User: The target is a bacterial type II toxin-antitoxin mRNA interferase toxin of the RelE/StbE family: MEMLQLIDRKAQDILADPYRFKPLRKPLQNKRRVHVGGSFVLIYEINEKEKIVTLVDFDHHDNIYQI

The starting antibody Fv, numbered sequentially along each chain, is: VH: QVQLVQSGAEVKKPGSSVKVSCKASGYTFTDYATHWVRQAPGQGLEWIGWILLGYDMIEYNEKFKGKATITADESTNTAYMELSSLRSEDTAVYYCARGRGSRNLAYWGQGTLVTVSS VL: DIQMTQSPSTLSASVGDRVTITCRSSQSKGGWRIVGLPEWYQQKPGKAPKLLIYKASTLQSGVPARFSGSGSGTEFTLTISSLQPDDFATYYCFQGNLYTATFGQGTKVEVK

The predicted pose of the binder on its target:
């Protein structure tokens, strides 16, 4: 329940302004990283033309470090 | 290694309910999602929903809200899917699968045939 | 609210053929929406589906290099560069978002 609420808040933030969160360092600058709670990380890309946010990864931060 | 073992086939009458189990082993059950997917005879795959206990996440395909109830028991590493108000159209093989959140269904159970007939 | 349209529904092919299967997901009516990267699954009669490709183009362990995935946004393809006897099966695309997911209706690849 709590995690779903945190995910939902971040999703709304992204949908309101996909550029709100900083891009990753080169060469991954087309991707953005946002923390969800203390333990999860969302990585996404923006397609302005189609107005979609593509979820590249969403996982526990221990599993994301490989990106 | 990672294994998902489902309960056996069921024959049910219309209007009744059924509860299918999926026992997981070989991984930390609360870290991965358990998905449920069905396949009616001669038909394609239908995604039903998923549960991830470690983060209190349960989600359903809109089609199955009010029809399916997904639960899990951490103490036995077992996920469950219950279908209510069974109809003949619910006759299908029901699979469980392990995912990373809502994706990456790399490990599947053997399937459970549920037959709904008078 | 993801809808998936997969084409073709059935495909007749011979060993050695290049096979391409396409999936298209529904467009937004307006504003931004969130989608996941597509995945591809193979299923043979009487067996559970097998994950082939995740994150649009990453091969699952043990999947032959003749399989490839591509695409972005709402249109995705699975390509088998040189069809082998083991590849006659039904293929499903799969896409989700943060909460839910959907399979395409499937493409049966059968002997010509």
């Amino acid at each position: 329940m709590e995690m779903l609420q945190l995910i939902d808040r971040k999703a709304q933030d992204i949908l309101a302004d996909p550029y709100r969160f900083k891009p990753l360092r080169k060469p991954l600058q087309n991707k953005r990283r946002v923390h969800v709670g203390g333990s999860f990380v969302l990585i996404y890309e923006i397609n302005e033309k189609e107005k979609i946010v593509t979820l590249v990864d969403f996982d526990h931060h221990d599993n994301i470090y490989q990106i | 290694q990672v294994q998902l073992v489902q309960s056996g086939a069921e024959v049910k009458k219309p209007g009744s309910s059924v509860k299918v189990s999926c026992k997981a082993s070989g991984y930390t059950f609360t870290d991965y999602a358990t998905h449920w997917v069905r396949q009616a005879p001669g038909q394609g795959l239908e995604w039903i929903g998923w549960i991830l206990l470690g983060y209190d996440m349960i989600e359903y395909n809109e089609k199955f809200k009010g029809k399916a109830t997904i639960t899990a028991d951490e103490s036995t590493n077992t996920a469950y899917m219950e279908l209510s108000s069974l109809r003949s159209e619910d006759t299908a093989v029901y699979y469980c699968a392990r995912g990373r959140g809502s994706r990456n269904l790399a490990y599947w159970g053997q399937g459970t045939l549920v037959t709904v007939s008078s | 609210d993801i809808q998936m349209t997969q084409s073709p529904s059935t495909l007749s092919a011979s060993v050695g053929d290049r096979v391409t299967i396409t999936c298209r997901s529904s467009q937004s009516k307006g504003g931004w929406r969130i989608v996941g990267l597509p995945e591809w699954y193979q299923q043979k009669p009487g067996k559970a589906p097998k994950l082939l490709i995740y994150k649009a183009s990453t091969l699952q362990s043990g999947v032959p290099a003749r399989f490839s995935g591509s695409g972005s946004g709402t249109e995705f393809t699975l390509t088998i560069s040189s069809l082998q006897p083991d590849d006659f099966a039904t293929y499903y695309c799969f896409q989700g978002n943060l909460y839910t997911a959907t399979f395409g209706q499937g493409t049966k690849v059968e002997v010509k």

Reply: All structures and binding outcomes here are computer predictions, not measurements.

User: Heavy R103 grazes target D57 and F58, light R33 pairs with the target backbone, and light I34 and L98 both touch target L55. Do heavy R103I and light R33I, I34F and L98Y leave affinity intact?

Reply: No, predicted affinity drops, so the starting design remains the template. Light I33 keeps the backbone bonds and both new rings find packing, but heavy I103 has no stable contact and light Y99 loses target I7. No single substitution can be blamed.

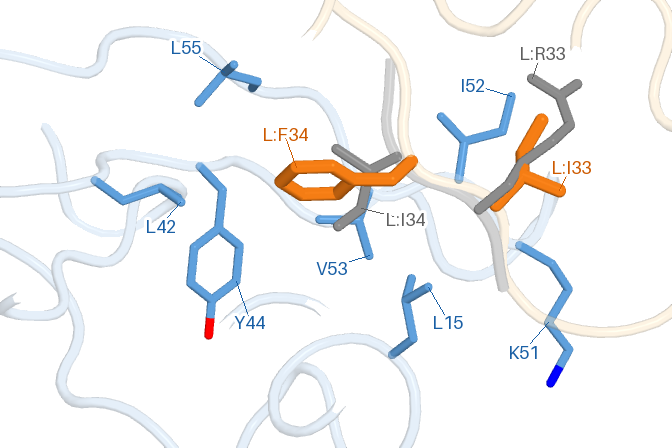
Light I34F and R33I near target L15, K51 and V53, with old side chains gray, new ones orange and target residues blue. Only one of the repeated predictions is pictured each time, with dashes for its possible hydrogen bonds; the text counts only contacts that most of the models share.

User: Heavy E59 grazes target L4. Light W32 packs broadly around target L15 and I46, light V35 pairs with the target backbone, and light K55 salt-bridges target D57. Would heavy E59F with light W32K, V35S and K55S keep, gain or lose binding?

Reply: It is likely to lose a great deal. No reliable bound structure emerges, though removing both the tryptophan's packing and the salt bridge is a plausible cause.

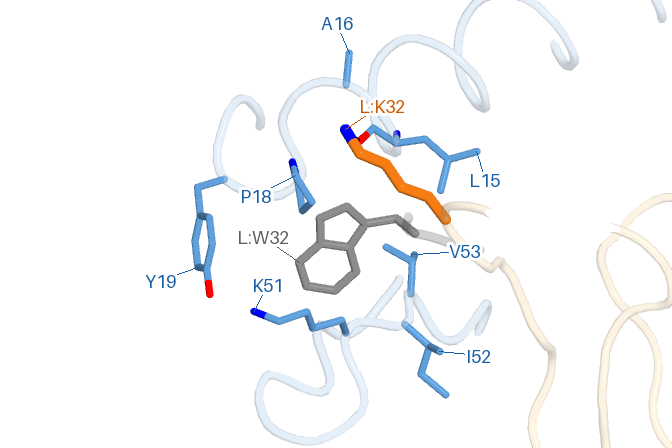
Light W32K near target L15, P18 and I52.

User: Light Y99 touches target I7 and hydrogen-bonds to D8. Does light Y99F weaken the hold?

Reply: No, the predicted hold is about the same. The ring rests against target L4, I7 and D8, suggesting the hydroxyl's bond is dispensable. The template stays.

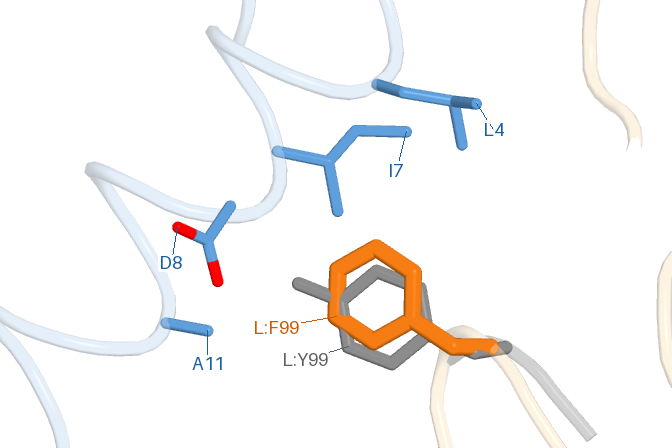
Light Y99F near target L4, I7 and D8.

User: Heavy D56 and light V35 bond to the target backbone, light I34 touches target A11 and L15, and light L37 covers target T54 and V56. Does affinity survive heavy D56W with light I34L, V35E and L37M?

Reply: No, computed affinity falls. The backbone bonds persist, but light L34 misses target A11 and light M37 misses target T54. Poorer packing may contribute.

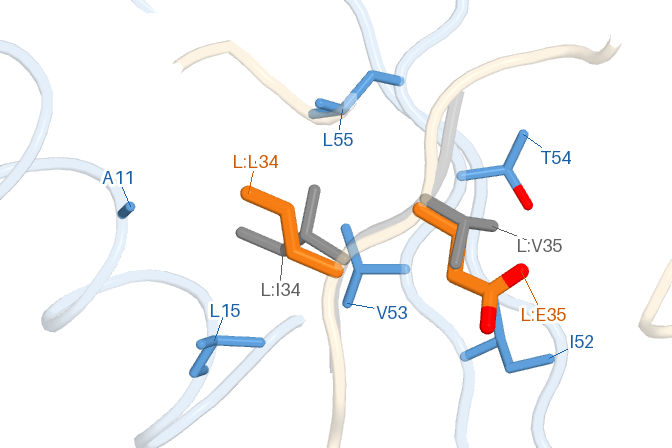
Light I34L and V35E near target A11, I52 and V53.

User: Would light Y99W, enlarging the ring beside target I7 and D8, keep, gain or lose binding?

Reply: It is likely to keep it, leaving the template unchanged. Tryptophan lies against target D8 and A11 without the hydrogen bond, so this position seems tolerant.

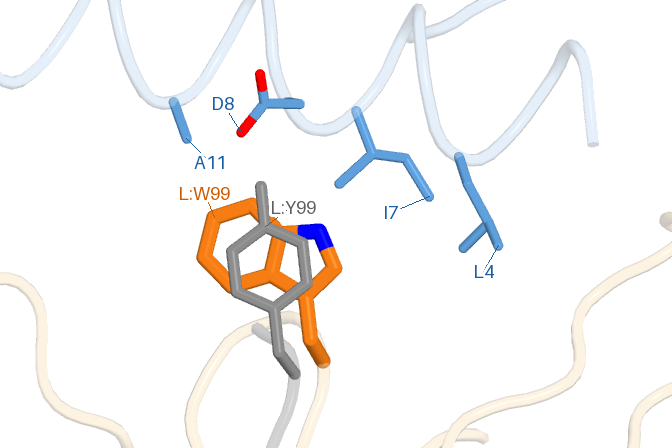
Light Y99W near target D8 and A11.

User: Light R33 bonds to the backbone of target K51 and V53, light I34 and L98 touch target L55, and light Y99 meets target D8. Do light R33P, I34T, L98I and Y99R loosen the hold?

Reply: Yes, the predicted hold is much weaker, with no dependable structure to inspect. Proline lacks a backbone NH and may disrupt the pairing, while threonine offers less nonpolar surface.

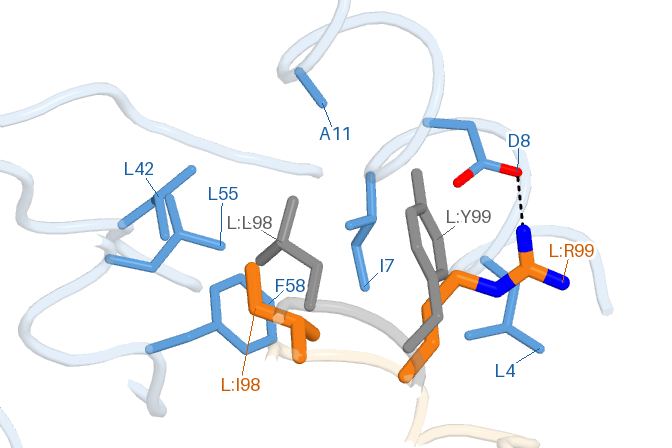
Light L98I and Y99R near target I7, D8 and L55.

User: Heavy G101 has no lasting target contact. Does heavy G101L leave affinity intact?

Reply: Predicted affinity actually rises greatly, and this variant becomes the template. Leucine packs against target F40 and F58, probably burying aromatic surface that glycine cannot cover. Heavy Y55 also gains target S39 and a hydrogen bond to H60, while heavy M57 reaches target F40.

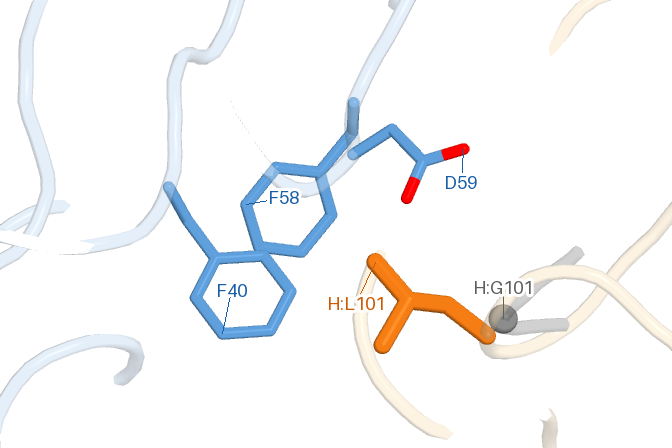
Heavy G101L near target F40, F58 and D59.

User: Heavy M57 touches target M3, L4 and F40, heavy I58 grazes target L4, and light I34 and L98 share target A11 and L55. Would heavy M57L and I58F with light I34N and L98Y keep, gain or lose binding?

Reply: A large loss is expected. Light N34 retains only target L15, heavy L57 loses target L4, and heavy Y55 loses target M3 and S39. A polar amide in a nonpolar pocket is one likely cost among several.

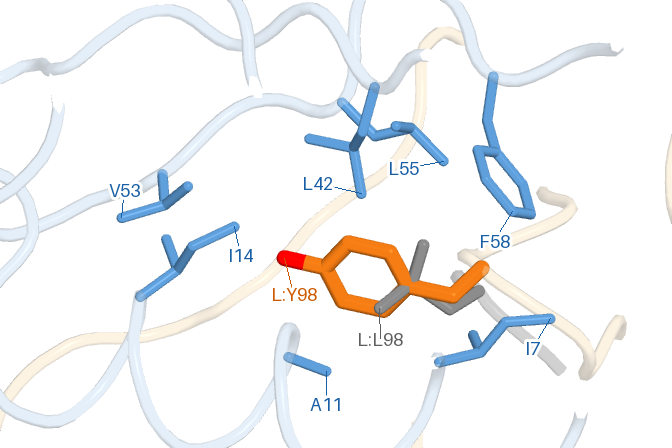
Light L98Y near target I7, A11, L42 and L55.

User: Heavy D56 now only brushes target M1. Does heavy D56G reduce the hold?

Reply: No, the modelled hold is essentially unaffected. Glycine brushes target M1 too, so the acidic side chain appears to add little. The template stays.

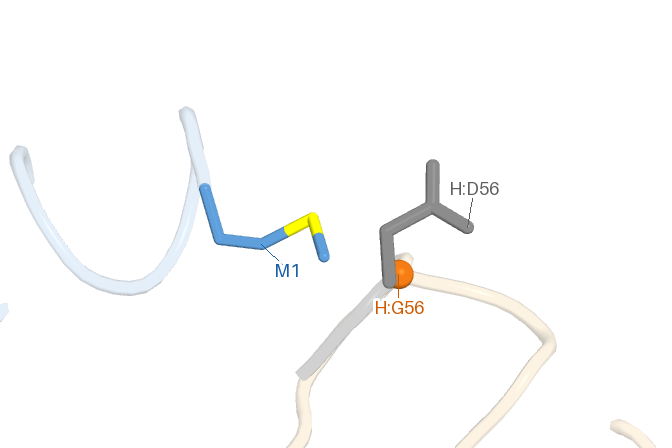
Heavy D56G near target M1.

User: Heavy L101 covers target F40 and F58, light R33 pairs with the target backbone, and heavy N104 and light G96 lack stable contacts. Do heavy L101F and N104G with light R33K and G96S preserve affinity?

Reply: No, predicted affinity declines. Heavy F101 keeps both aromatic partners and light K33 keeps the pairing, but heavy Y55 loses target S39 and H60, and heavy M57 loses target F40. Those losses may outweigh new hydrogen bonds elsewhere.

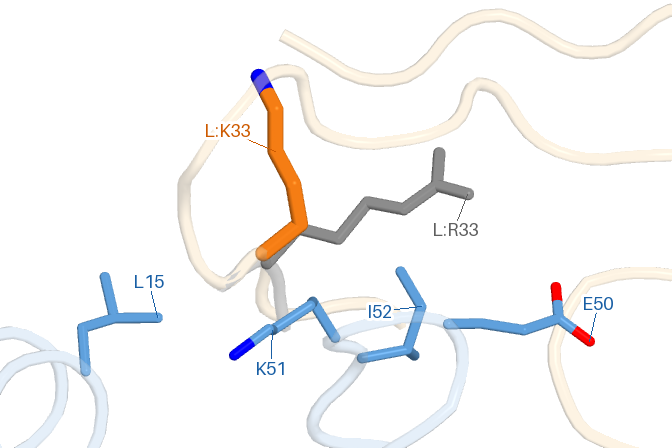
Light R33K near target E50, K51 and I52.

User: Light G31 grazes target K51, light L37 covers target T54 and V56, light K55 salt-bridges target D57, and heavy L101 meets target F40 and F58. How is binding expected to fare with heavy L101V and light G31D, L37G and K55Y?

Reply: It is likely to fall sharply. Heavy V101 misses target F40, light G37 scarcely makes contact, and light Y55 trades the salt bridge for contacts with target E45 and V56. Several supports probably weaken together.

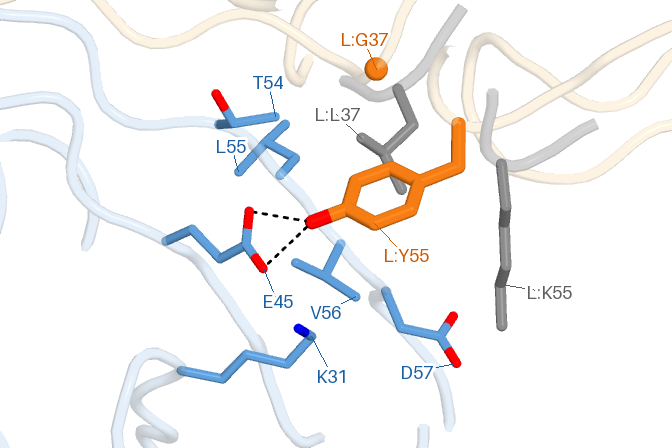
Light K55Y and L37G near target E45, T54, V56 and D57.

User: Does heavy D56M, replacing the aspartate that skims target M1, weaken the hold?

Reply: No, the predicted hold hardly changes, and the template stays. Methionine finds no stable partner, consistent with this side chain mattering little.

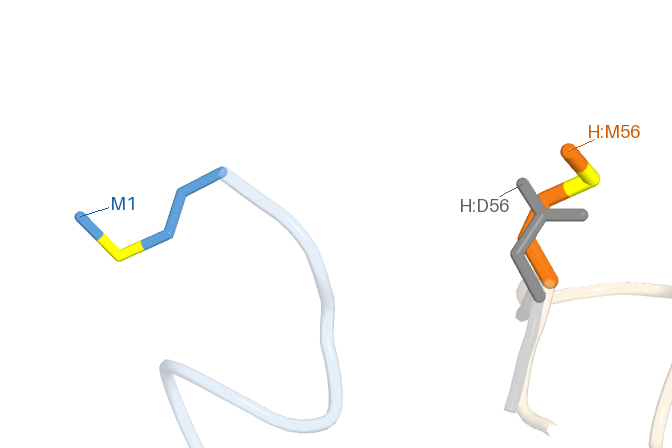
Heavy D56M near target M1.

User: Light L37 lies against target T54 and V56. Does light L37A alone leave affinity intact?

Reply: No, computed affinity drops. Alanine makes a backbone hydrogen bond with target L55 but loses both packing contacts, and heavy M57 loses target F40. Leucine's nonpolar reach seems worth more than the added bond.

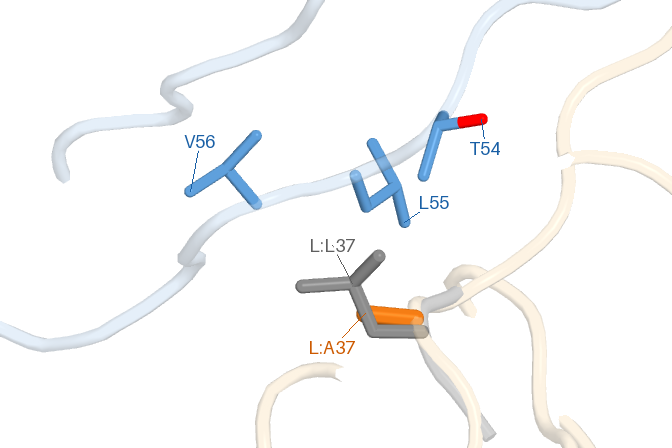
Light L37A near target T54, L55 and V56.

User: Heavy Y55 touches target M3, S39, F40 and H60, and heavy R103 now salt-bridges target D57. Light V35 and L37 lie along target V53 to V56. Would heavy Y55D and R103H with light V35R and L37P keep, gain or lose binding?

Reply: It is likely to lose heavily. Light R35 keeps its backbone bonds, but light P37 hardly makes contact, heavy D55 retains only target F40 and H60, and heavy positions 100 and 103 both lose salt bridges to target D57. Lost packing and charge pairing plausibly add up.

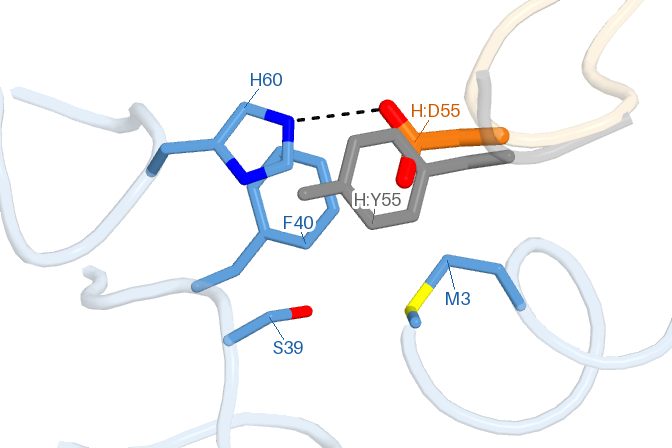
Heavy Y55D near target M3, S39, F40 and H60.

User: Light V35 bonds to the backbone of target V53 and L55. Does light V35I reduce the hold?

Reply: No, the expected hold is similar, and the template stays. Isoleucine keeps both bonds and touches target I52, while light I34 loses target L55. The backbone probably does the main work here.

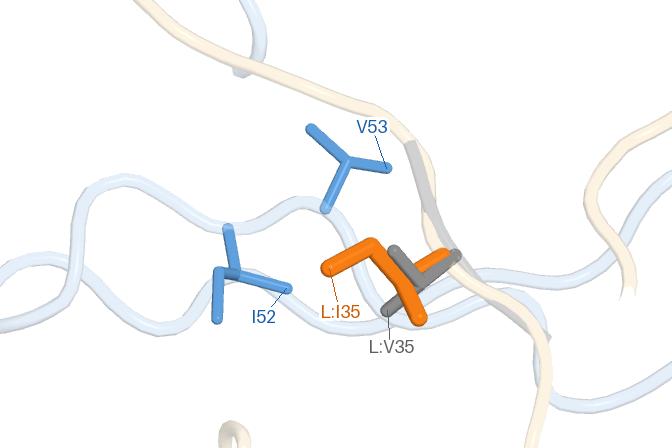
Light V35I near target I52 and V53.

User: Heavy D31 lacks stable contact, heavy D56 grazes target M1, light I34 touches target A11, L15, V53 and L55, and light Y99 meets target I7 and D8. Do heavy D31S and D56G with light I34W and Y99L leave affinity intact?

Reply: Predicted affinity actually increases, making this the template. Light W34 keeps isoleucine's partners, adds target I14, L42 and Y44, and hydrogen-bonds to the backbone of target A11. Light L99 touches target L4 and I7, heavy G56 bonds to the backbone of target M1, and heavy S31 still lacks a partner. The indole's bulk and NH offer a plausible explanation, especially as heavy D56G alone is neutral, but no variant isolates the tryptophan.

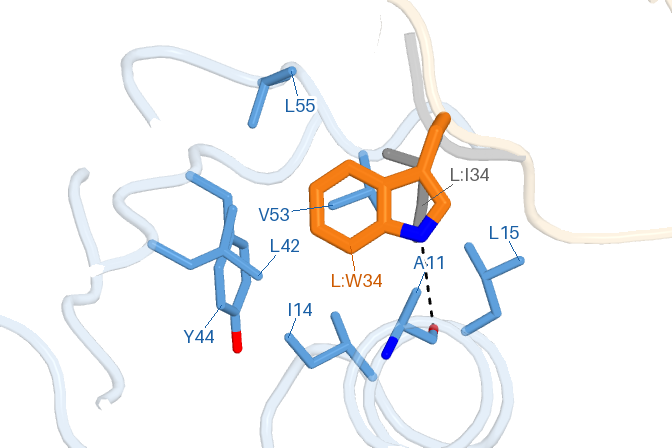
Light I34W near target A11, I14, L42 and Y44.

User: Light L98 now touches target L42, L55 and F58. Would light L98F keep, gain or lose binding?

Reply: It is likely to keep it. Phenylalanine gives up target F58 for I7 and A11, apparently an even exchange. The template stays.

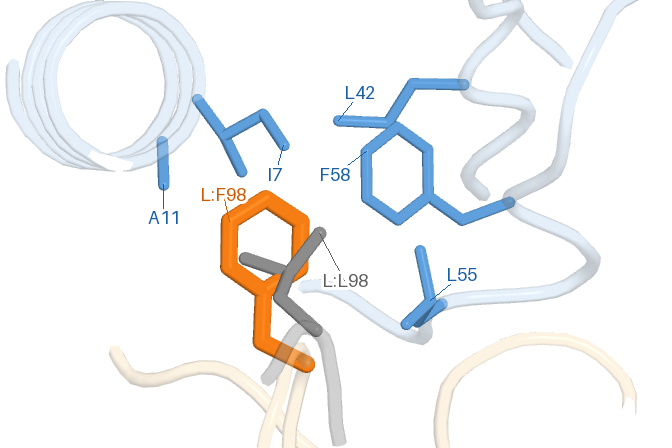
Light L98F near target I7, A11, L42 and F58.

User: Heavy Y32 lacks stable contact, light N97 grazes target L55, and heavy L101 and light L98 share target F58. Do heavy Y32F and L101I with light N97Q and L98I loosen the hold?

Reply: No, the predicted hold is about level, and the template stays. Heavy I101 loses target F40 and light I98 loses target L42, though both retain target F58. The contacts do not explain why these losses cost so little.

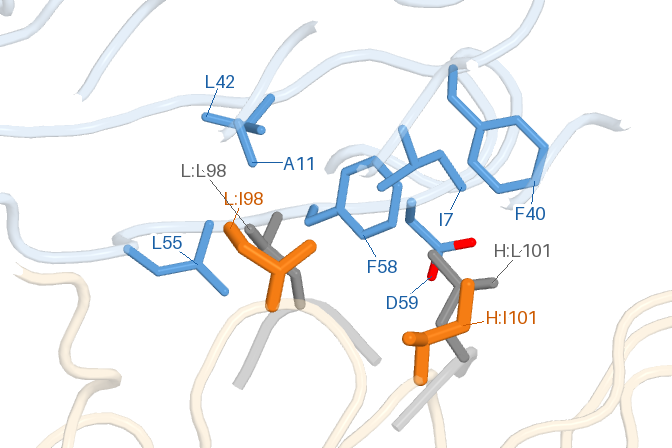
Light L98I and heavy L101I near target F40, L42, L55 and F58.

User: Which design comes out best, and what does this target want?

Reply: The best carries heavy D31S, D56G and G101L with light I34W and Y99L. It is predicted to bind far better than the start, through a confidently modelled interface: VH: QVQLVQSGAEVKKPGSSVKVSCKASGYTFTSYATHWVRQAPGQGLEWIGWILLGYGMIEYNEKFKGKATITADESTNTAYMELSSLRSEDTAVYYCARGRLSRNLAYWGQGTLVTVSS VL: DIQMTQSPSTLSASVGDRVTITCRSSQSKGGWRWVGLPEWYQQKPGKAPKLLIYKASTLQSGVPARFSGSGSGTEFTLTISSLQPDDFATYYCFQGNLLTATFGQGTKVEVK

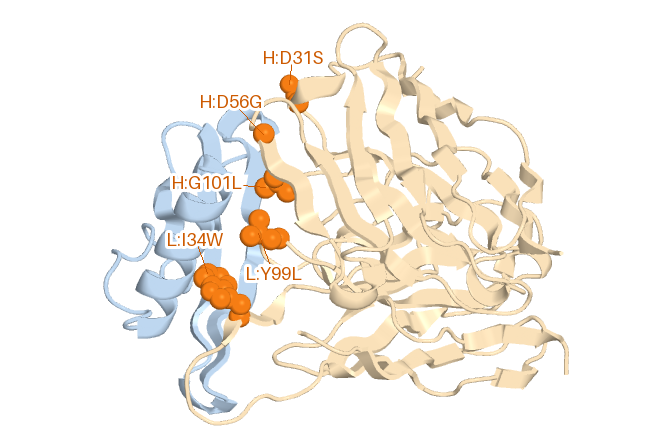
The final complex, with the target pale blue, the binder pale orange and side chains that differ from the start as orange spheres.

The predictions favor backbone pairing surrounded by nonpolar packing. Light R33 and V35 pair with the target strand at K51, V53 and L55. Beside them, light W32 and W34 cover broad surfaces, and light L37 reaches target T54 and V56. The clearest gain comes from leucine at heavy 101, against target F40 and F58. Heavy Y55 and M57 add aromatic and nonpolar packing around target M3 and F40, while basic heavy R100, heavy R103 and light K55 meet the acidic patch of target D57 and D59.

Heavy 56 tolerates varied side chains, and light 98 and 99 accept several hydrophobic ones. The predictions disfavor shrinking light L37. With less certainty, since these changes come in groups, they also disfavor small polar residues at light 34, proline along the pairing segment, and removing light W32, heavy Y55 or the salt bridges.